Target, large ribosomal subunit protein uL24 from Bacteria candidate phyla: MRIKTGDTVVVISGKDRGKKGKVTQVFPTEDRVVVDGVNKMVKHLRSTQRGQKGQRIEFHGPIHVSNVMVADPKSGKPTRVRFTEQGEGEDKKKIRVAIGSETELE

Starting nanobody, numbered sequentially along its chain: EVQLVESGGGVVQPGGSLRLSCAASGFTSGFFFAYWYRQAAGIERELIASIFGLDSTIYADSVKGRFTISRDNSENTMYLQMNSLRAEDTGLYYCVKLTSIENIDDDDNLVWGQGTLVTVSS

Structure prediction before any mutation:
């Protein structure tokens, strides 16, 4: 998955199109992410014991990664991301790069 | 198929501490909505801790201030830190999670572990 927790992303489709926010969680096996301020939902937790009240909770639900793009750290606009490698042997690691500005992503 | 395995149960004195772990295996979405339940003999299951969203938590009054739910999705593991244990905390502890994050409100979308026994006795 190209998107990591901590990335700033722009929602590019759906009801939240145009919103920008920080990725708070990633779910790689479902191609889903949670973005702060995006896809606000309410869930009512049912009590399992007599006399205990249920709880109402608000949260930001997961959205499919196809609905977002990484925000270019220089321009703030949506960008595609490519991988490049740094180092050799055991020190080799993949680095993400914003294609527009060619800026390395952390 | 998702499976949950609890561990960390055992016998502990009143006032003691235990840390329960819940490891998820198989095809899994990680922990998004996840729960700990407990059941003492002859009593209905009690929802004691919930974790959801960005580490938001809810606790039953019976455990508030003593128990802490947490998760580490990079290790596919959920935890329950239990402090200041009392005899009434004795029971079988289950972890529970959603099988898929696409149907958050569907009760059939839950998977349960087999439970780990906690015994608080002098």
């Amino acid at each position: 998955m190209r998107i990591k927790t901590g990335d700033t992303v722009v929602v590019i489709s759906g009801k939240d199109r145009g919103k920008k926010g920080k990725v708070t969680q990633v779910f790689p096996t479902e191609d889903r992410v949670v973005v702060d301020g995006v896809n606000k939902m309410v869930k009512h937790l049912r009590s399992t014991q007599r006399g205990q009240k249920g709880q109402r909770i608000e949260f930001h639900g997961p959205i499919h990664v196809s609905n977002v793009m990484v925000a270019d750290p220089k321009s703030g606009k949506p960008t595609r991301v490519r991988f490049t490698e740094q180092g050799e042997g055991e020190d080799k690691k993949k680095i993400r790069v914003a294609i527009g500005s060619e800026t390395e992503l952390e | 198929e998702v499976q949950l395995v609890e561990s960390g149960g055992g016998v502990v004195q009143p006032g003691g501490s235990l840390r329960l772990s819940c490891a998820a295996s198989g095809f899994t979405s990680g922990f998004f909505f996840a729960y700990w339940y407990r059941q003492a003999a002859g009593i209905e299951r009690e929802l004691i801790a919930s974790i959801f969203g960005l580490d938001s938590t809810i606790y039953a009054d019976s455990v508030k201030g003593r128990f802490t739910i947490s998760r580490d999705n990079s290790e596919n593991t959920m935890y329950l830190q239990m402090n200041s244990l009392r005899a009434e905390d004795t029971g079988l502890y289950y972890c529970v999670k959603l099988t898929s994050i696409e149907n958050i409100d569907d009760d059939d979308n839950l998977v349960w572990g087999q439970g780990t026994l906690v015994t608080v006795s002098s």

All structures and binding outcomes here are computed predictions, not laboratory measurements.

## Variant 1

Q: Is E102A predicted to be beneficial, detrimental or neutral?

A: Beneficial, and the variant becomes the parent sequence. In CDR3, Glu102 forms a salt bridge with target Arg32, which alanine only grazes. Binder Ile101 gains a backbone hydrogen bond to target Glu30, so removing the acid may let the loop settle beside that negative charge.

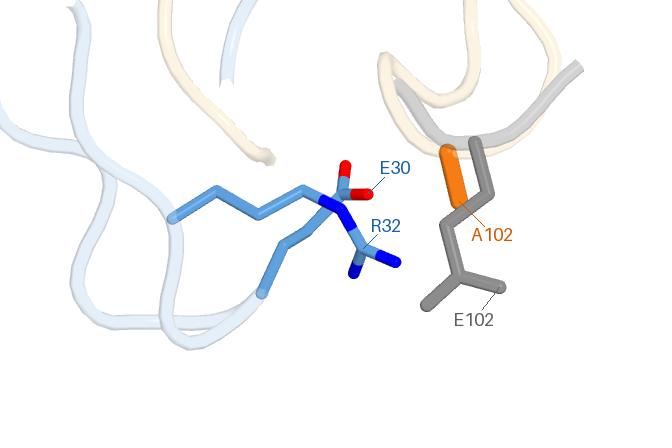
E102A near target Glu30 and Arg32, with the old side chain gray, the new one orange and target residues blue. Each close-up shows one of several predicted models, with close polar atoms joined by dashes; the text goes by what most predictions agree on, which may be fewer bonds.

## Variant 2

Q: Does I101Y help or hurt predicted binding?

A: It hurts, so Ile101 stays. The isoleucine nestles against target Phe27, Glu30, Arg32 and Pro62. Tyrosine may be too large here, though the variant cannot be placed reliably enough to tell.

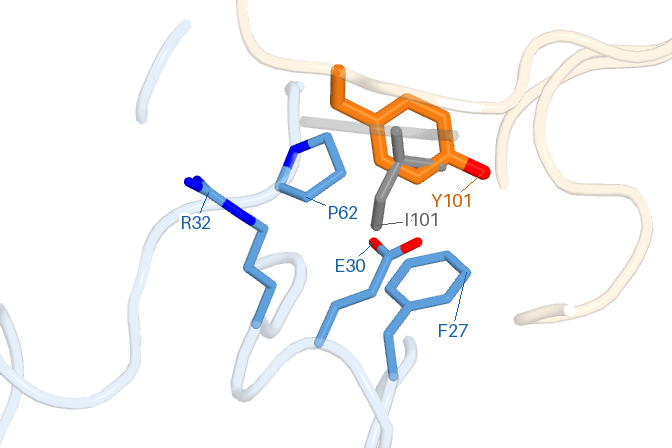
I101Y with target Phe27, Glu30, Arg32 and Pro62.

## Variant 3

Q: Does I101H impair modelled binding?

A: No, it is left intact, and the parent sequence stands. Histidine loses isoleucine's contact with target Arg32 but keeps the others and adds a hydrogen bond to Glu30, perhaps an even trade.

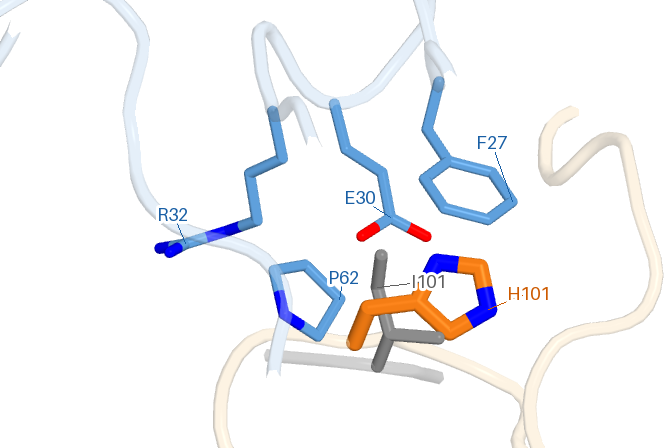
I101H with target Phe27, Glu30, Arg32 and Pro62.

## Variant 4

Q: Which label fits the prediction for D107Q: beneficial, detrimental or neutral?

A: Neutral, so Asp107 stays. This CDR3 aspartate forms salt bridges with target Lys43 and Arg46, while glutamine finds no lasting partner. The bridges apparently add little.

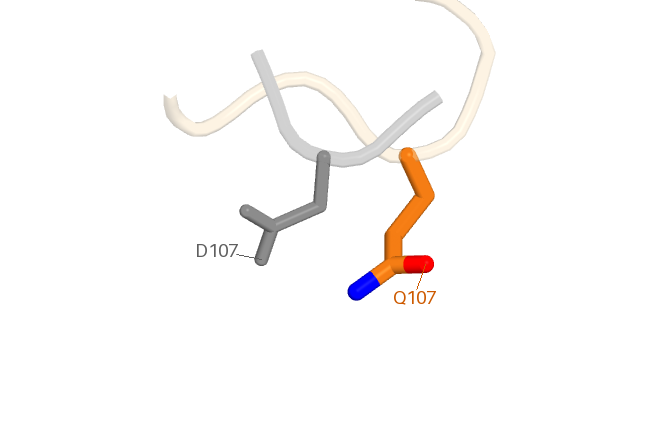
D107Q, with the old binder laid onto the new pose and no target residue close enough to draw.

## Variant 5

Q: Is F33T expected to help or hurt binding?

A: It hurts, and is dropped. Phe33 in CDR1 rests on target Lys43, Ile57 and Phe59, whereas the threonine variant has no dependable placement. A small polar side chain probably covers this largely nonpolar patch poorly.

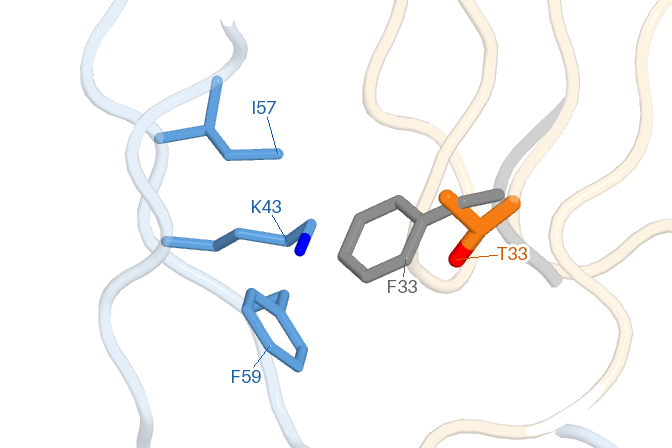
F33T laid onto the earlier design's pose, with target Lys43, Ile57 and Phe59.

## Variant 6

Q: Does L110D impair predicted binding?

A: No, it is about the same, and Leu110 stays. Neither side chain at this CDR3 position steadily touches the target. Elsewhere, the framework gains contacts with target Thr48 and Gln49, while binder Ser29 and Ser100 lose hydrogen bonds to target Glu30.

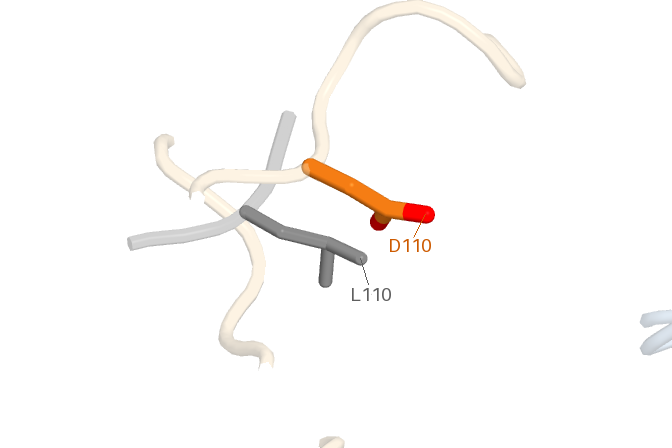
L110D, with no target residue near enough to draw.

## Variant 7

Q: Is the computed effect of F33I+I101V beneficial, detrimental or neutral?

A: Beneficial, and both edits enter the parent sequence. Binder Ile33 keeps contact with target Phe59 but gives up Lys43 and Ile57, while binder Val101 retains all of isoleucine's contacts. Smaller side chains that remain hydrophobic may fit more comfortably, but neither edit can be credited alone.

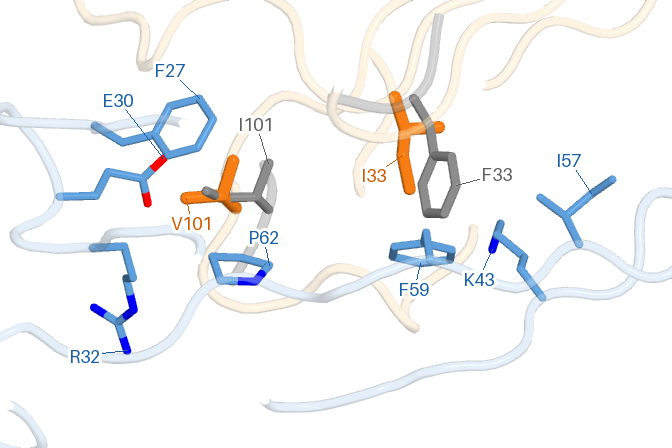
F33I+I101V with target Phe27, Glu30, Arg32, Lys43, Ile57, Phe59 and Pro62.

## Variant 8

Q: Does S100N help or hurt modelled binding?

A: Neither, so Ser100 stays in CDR3. Asparagine touches target Glu30 without serine's hydrogen bond, and binder Val101 loses its backbone bond to the same residue. These bonds seem dispensable here.

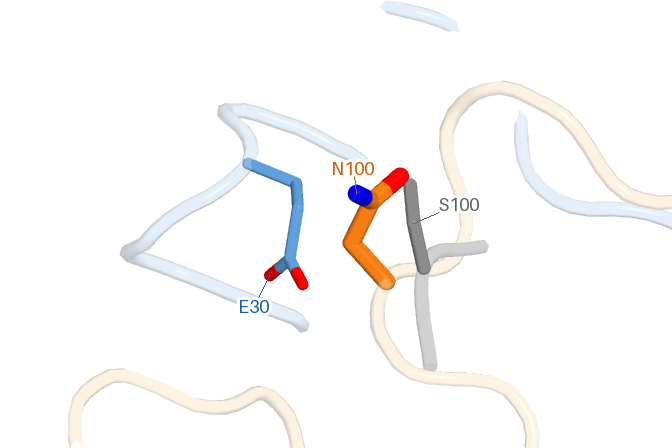
S100N beside target Glu30.

## Variant 9

Q: Is I58L expected to impair binding?

A: No, predicted binding holds steady, and the edit is not kept. In CDR2, leucine meets target Leu45, Gln55 and Ile57 just as isoleucine does, consistent with their similar size and chemistry.

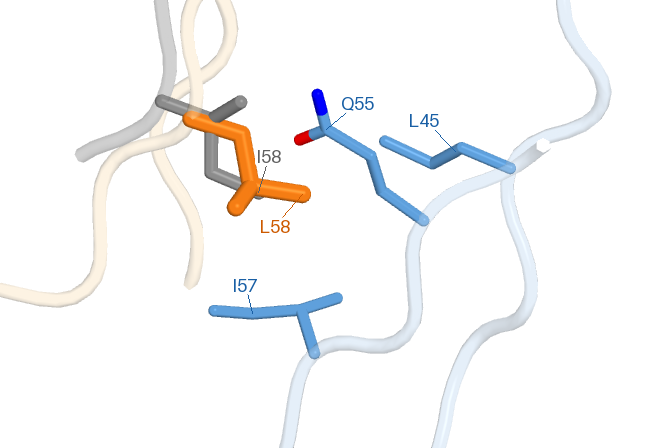
I58L with target Leu45, Gln55 and Ile57.

## Variant 10

Q: Is F52Y modelled as beneficial, detrimental or neutral?

A: Beneficial, and it joins the parent sequence. This CDR2 ring stays on target Ile57 while exchanging Lys43 and Leu45 for Glu58. Among other shifts, binder Ile33 reaches target Ile57 and framework Tyr37 gains a hydrogen bond to the backbone of target Arg46, although backbone bonds to target Thr29 and Thr48 disappear. The added hydroxyl may favor a different seating of the binder.

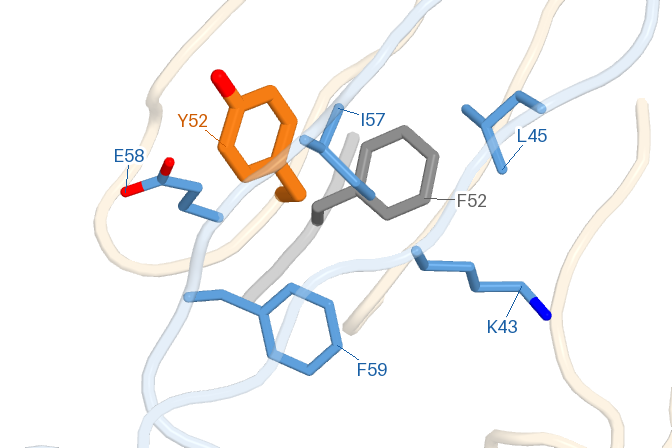
F52Y with target Lys43, Leu45, Ile57, Glu58 and Phe59.

## Variant 11

Q: Does D105M help or hurt computed binding?

A: Neither, so Asp105 stays. This CDR3 aspartate only brushes target Met41, whereas methionine lies against Met41 and Lys43. Binder Ile104 loses contact with target Pro62, possibly cancelling the gain.

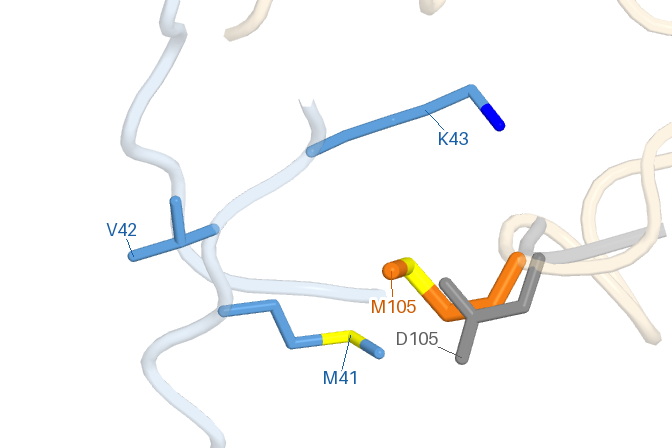
D105M with target Met41, Val42 and Lys43.

## Variant 12

Q: Does F27L+A102D impair predicted binding?

A: Yes, and both edits are dropped. In CDR1, Leu27 loses phenylalanine's contact with target Thr29. Binder Asp102 forms a salt bridge with target Arg32, which alanine simply touches, while hydrogen bonds to target Glu30, Arg46 and Ser47 vanish elsewhere. The lost ring, the restored acid or both could be responsible.

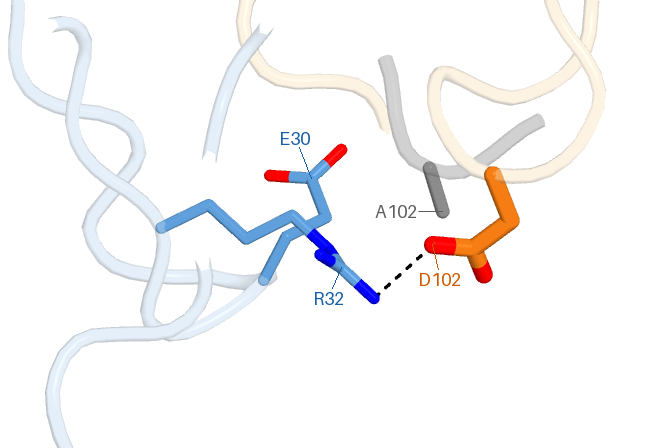
A102D with target Glu30 and Arg32.

## Variant 13

Q: Which label suits the predicted effect of I58K: beneficial, detrimental or neutral?

A: Beneficial, and Lys58 enters the parent sequence. Lysine preserves isoleucine's contact with target Gln55 and adds a hydrogen bond to the backbone of target Arg56. Its long chain ends in a donor that isoleucine and leucine lack, which plausibly explains the gain.

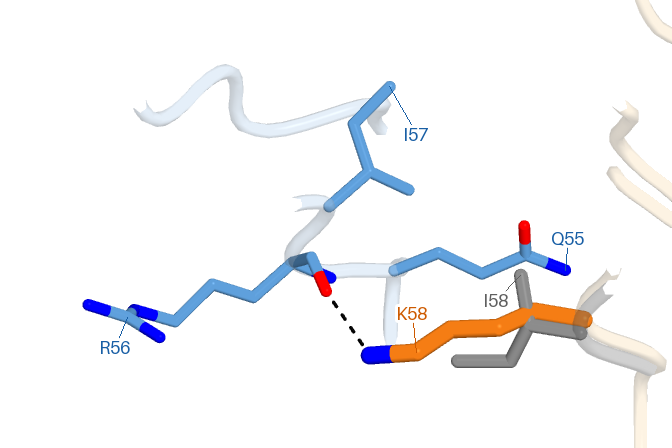
I58K with target Gln55, Arg56 and Ile57.

## Variant 14

Q: Is T99R predicted to help or hurt binding?

A: Neither, so Thr99 stays. This CDR3 position makes no persistent contact with the target as threonine or arginine, so the new charge presumably finds no partner there.

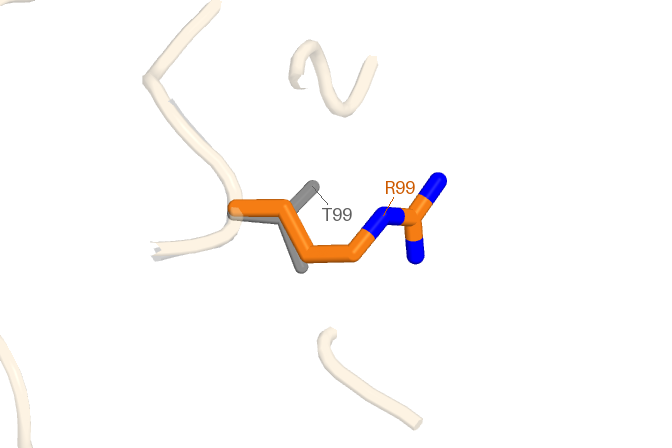
T99R, with no target residue close enough to show.

## Variant 15

Q: Does F32P impair modelled binding?

A: Yes, severely, so Phe32 stays. This CDR1 ring spans target Gln25, Phe27, Val34, Phe59 and Pro62, of which proline reaches only Phe27. Binder Ile104 also loses its backbone hydrogen bond to target Lys43. Proline probably leaves the hydrophobic patch uncovered and may distort the loop. Salt bridges gained between binder Asp107 and target Lys43 and Arg46 do not compensate.

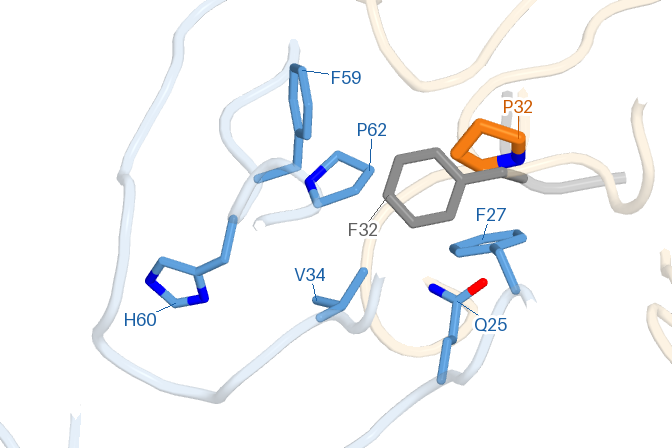
F32P with target Gln25, Phe27, Val34, Phe59, His60 and Pro62.

## Variant 16

Q: Is Y35F+I104L expected to be beneficial, detrimental or neutral?

A: Detrimental, and the parent sequence stands. In CDR1, Phe35 touches target Leu45 as tyrosine does. In CDR3, Leu104 keeps isoleucine's contacts with target Met41, Lys43 and Phe59 but loses Pro62. The altered branching or the missing hydroxyl may matter, but the pair does not separate them.

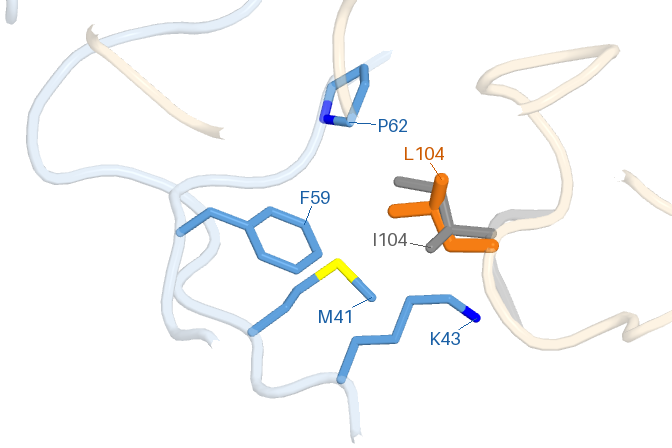
I104L with target Met41, Lys43, Phe59 and Pro62.

## Variant 17

Q: Does F27W help or hurt predicted binding?

A: It hurts greatly, and is dropped. Binder Phe27 leans on target Thr29, but tryptophan holds no stable contact, and binder Ile33 slips off target Ile57. The larger ring may displace CDR1.

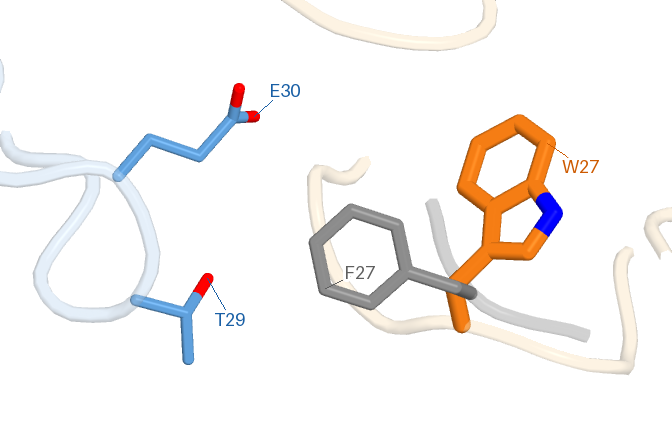
F27W with target Thr29 and Glu30.

## What the target wants

The best design carries F33I+F52Y+I58K+I101V+A102 in place of the starting Glu102 (edit E102A). It is predicted to bind far better than the starting nanobody, with moderate confidence in the modelled interface.

Final sequence: EVQLVESGGGVVQPGGSLRLSCAASGFTSGFFIAYWYRQAAGIERELIASIYGLDSTKYADSVKGRFTISRDNSENTMYLQMNSLRAEDTGLYYCVKLTSVANIDDDDNLVWGQGTLVTVSS

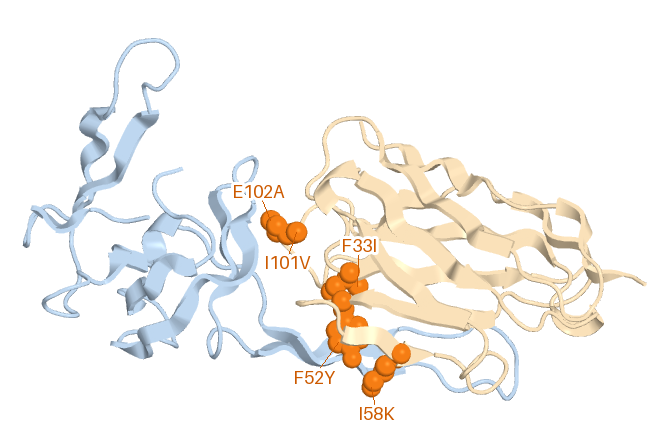
The final complex, with the target pale blue, the binder pale orange and side chains that differ from the start as orange spheres.

The predictions favor hydrophobic cover for target Phe27, Val34, Ile57, Phe59 and Pro62. The binder supplies it through the ring of Phe32, supported by Ile104 and the compact Ile33 and Val101, which improve the design as a pair. Around this core, they favor binder Phe27 against target Thr29, a small uncharged residue at 102, tyrosine at 52, and a long hydrogen-bond donor at 58 that reaches the target backbone. Binder Tyr35 covers target Leu45, while framework Tyr37 and residues 43 to 47 line the target loop from Arg46 to Gln52.

The predictions disfavor proline at binder position 32 and tryptophan at 27 most strongly, followed by threonine at 33, tyrosine at 101, and the pairs F27L+A102D and Y35F+I104L. The edits tried at 99, 100, 105, 107 and 110 make little difference. Overall, well-fitted side chains appear to matter more to predicted binding than salt bridges to this target's basic residues.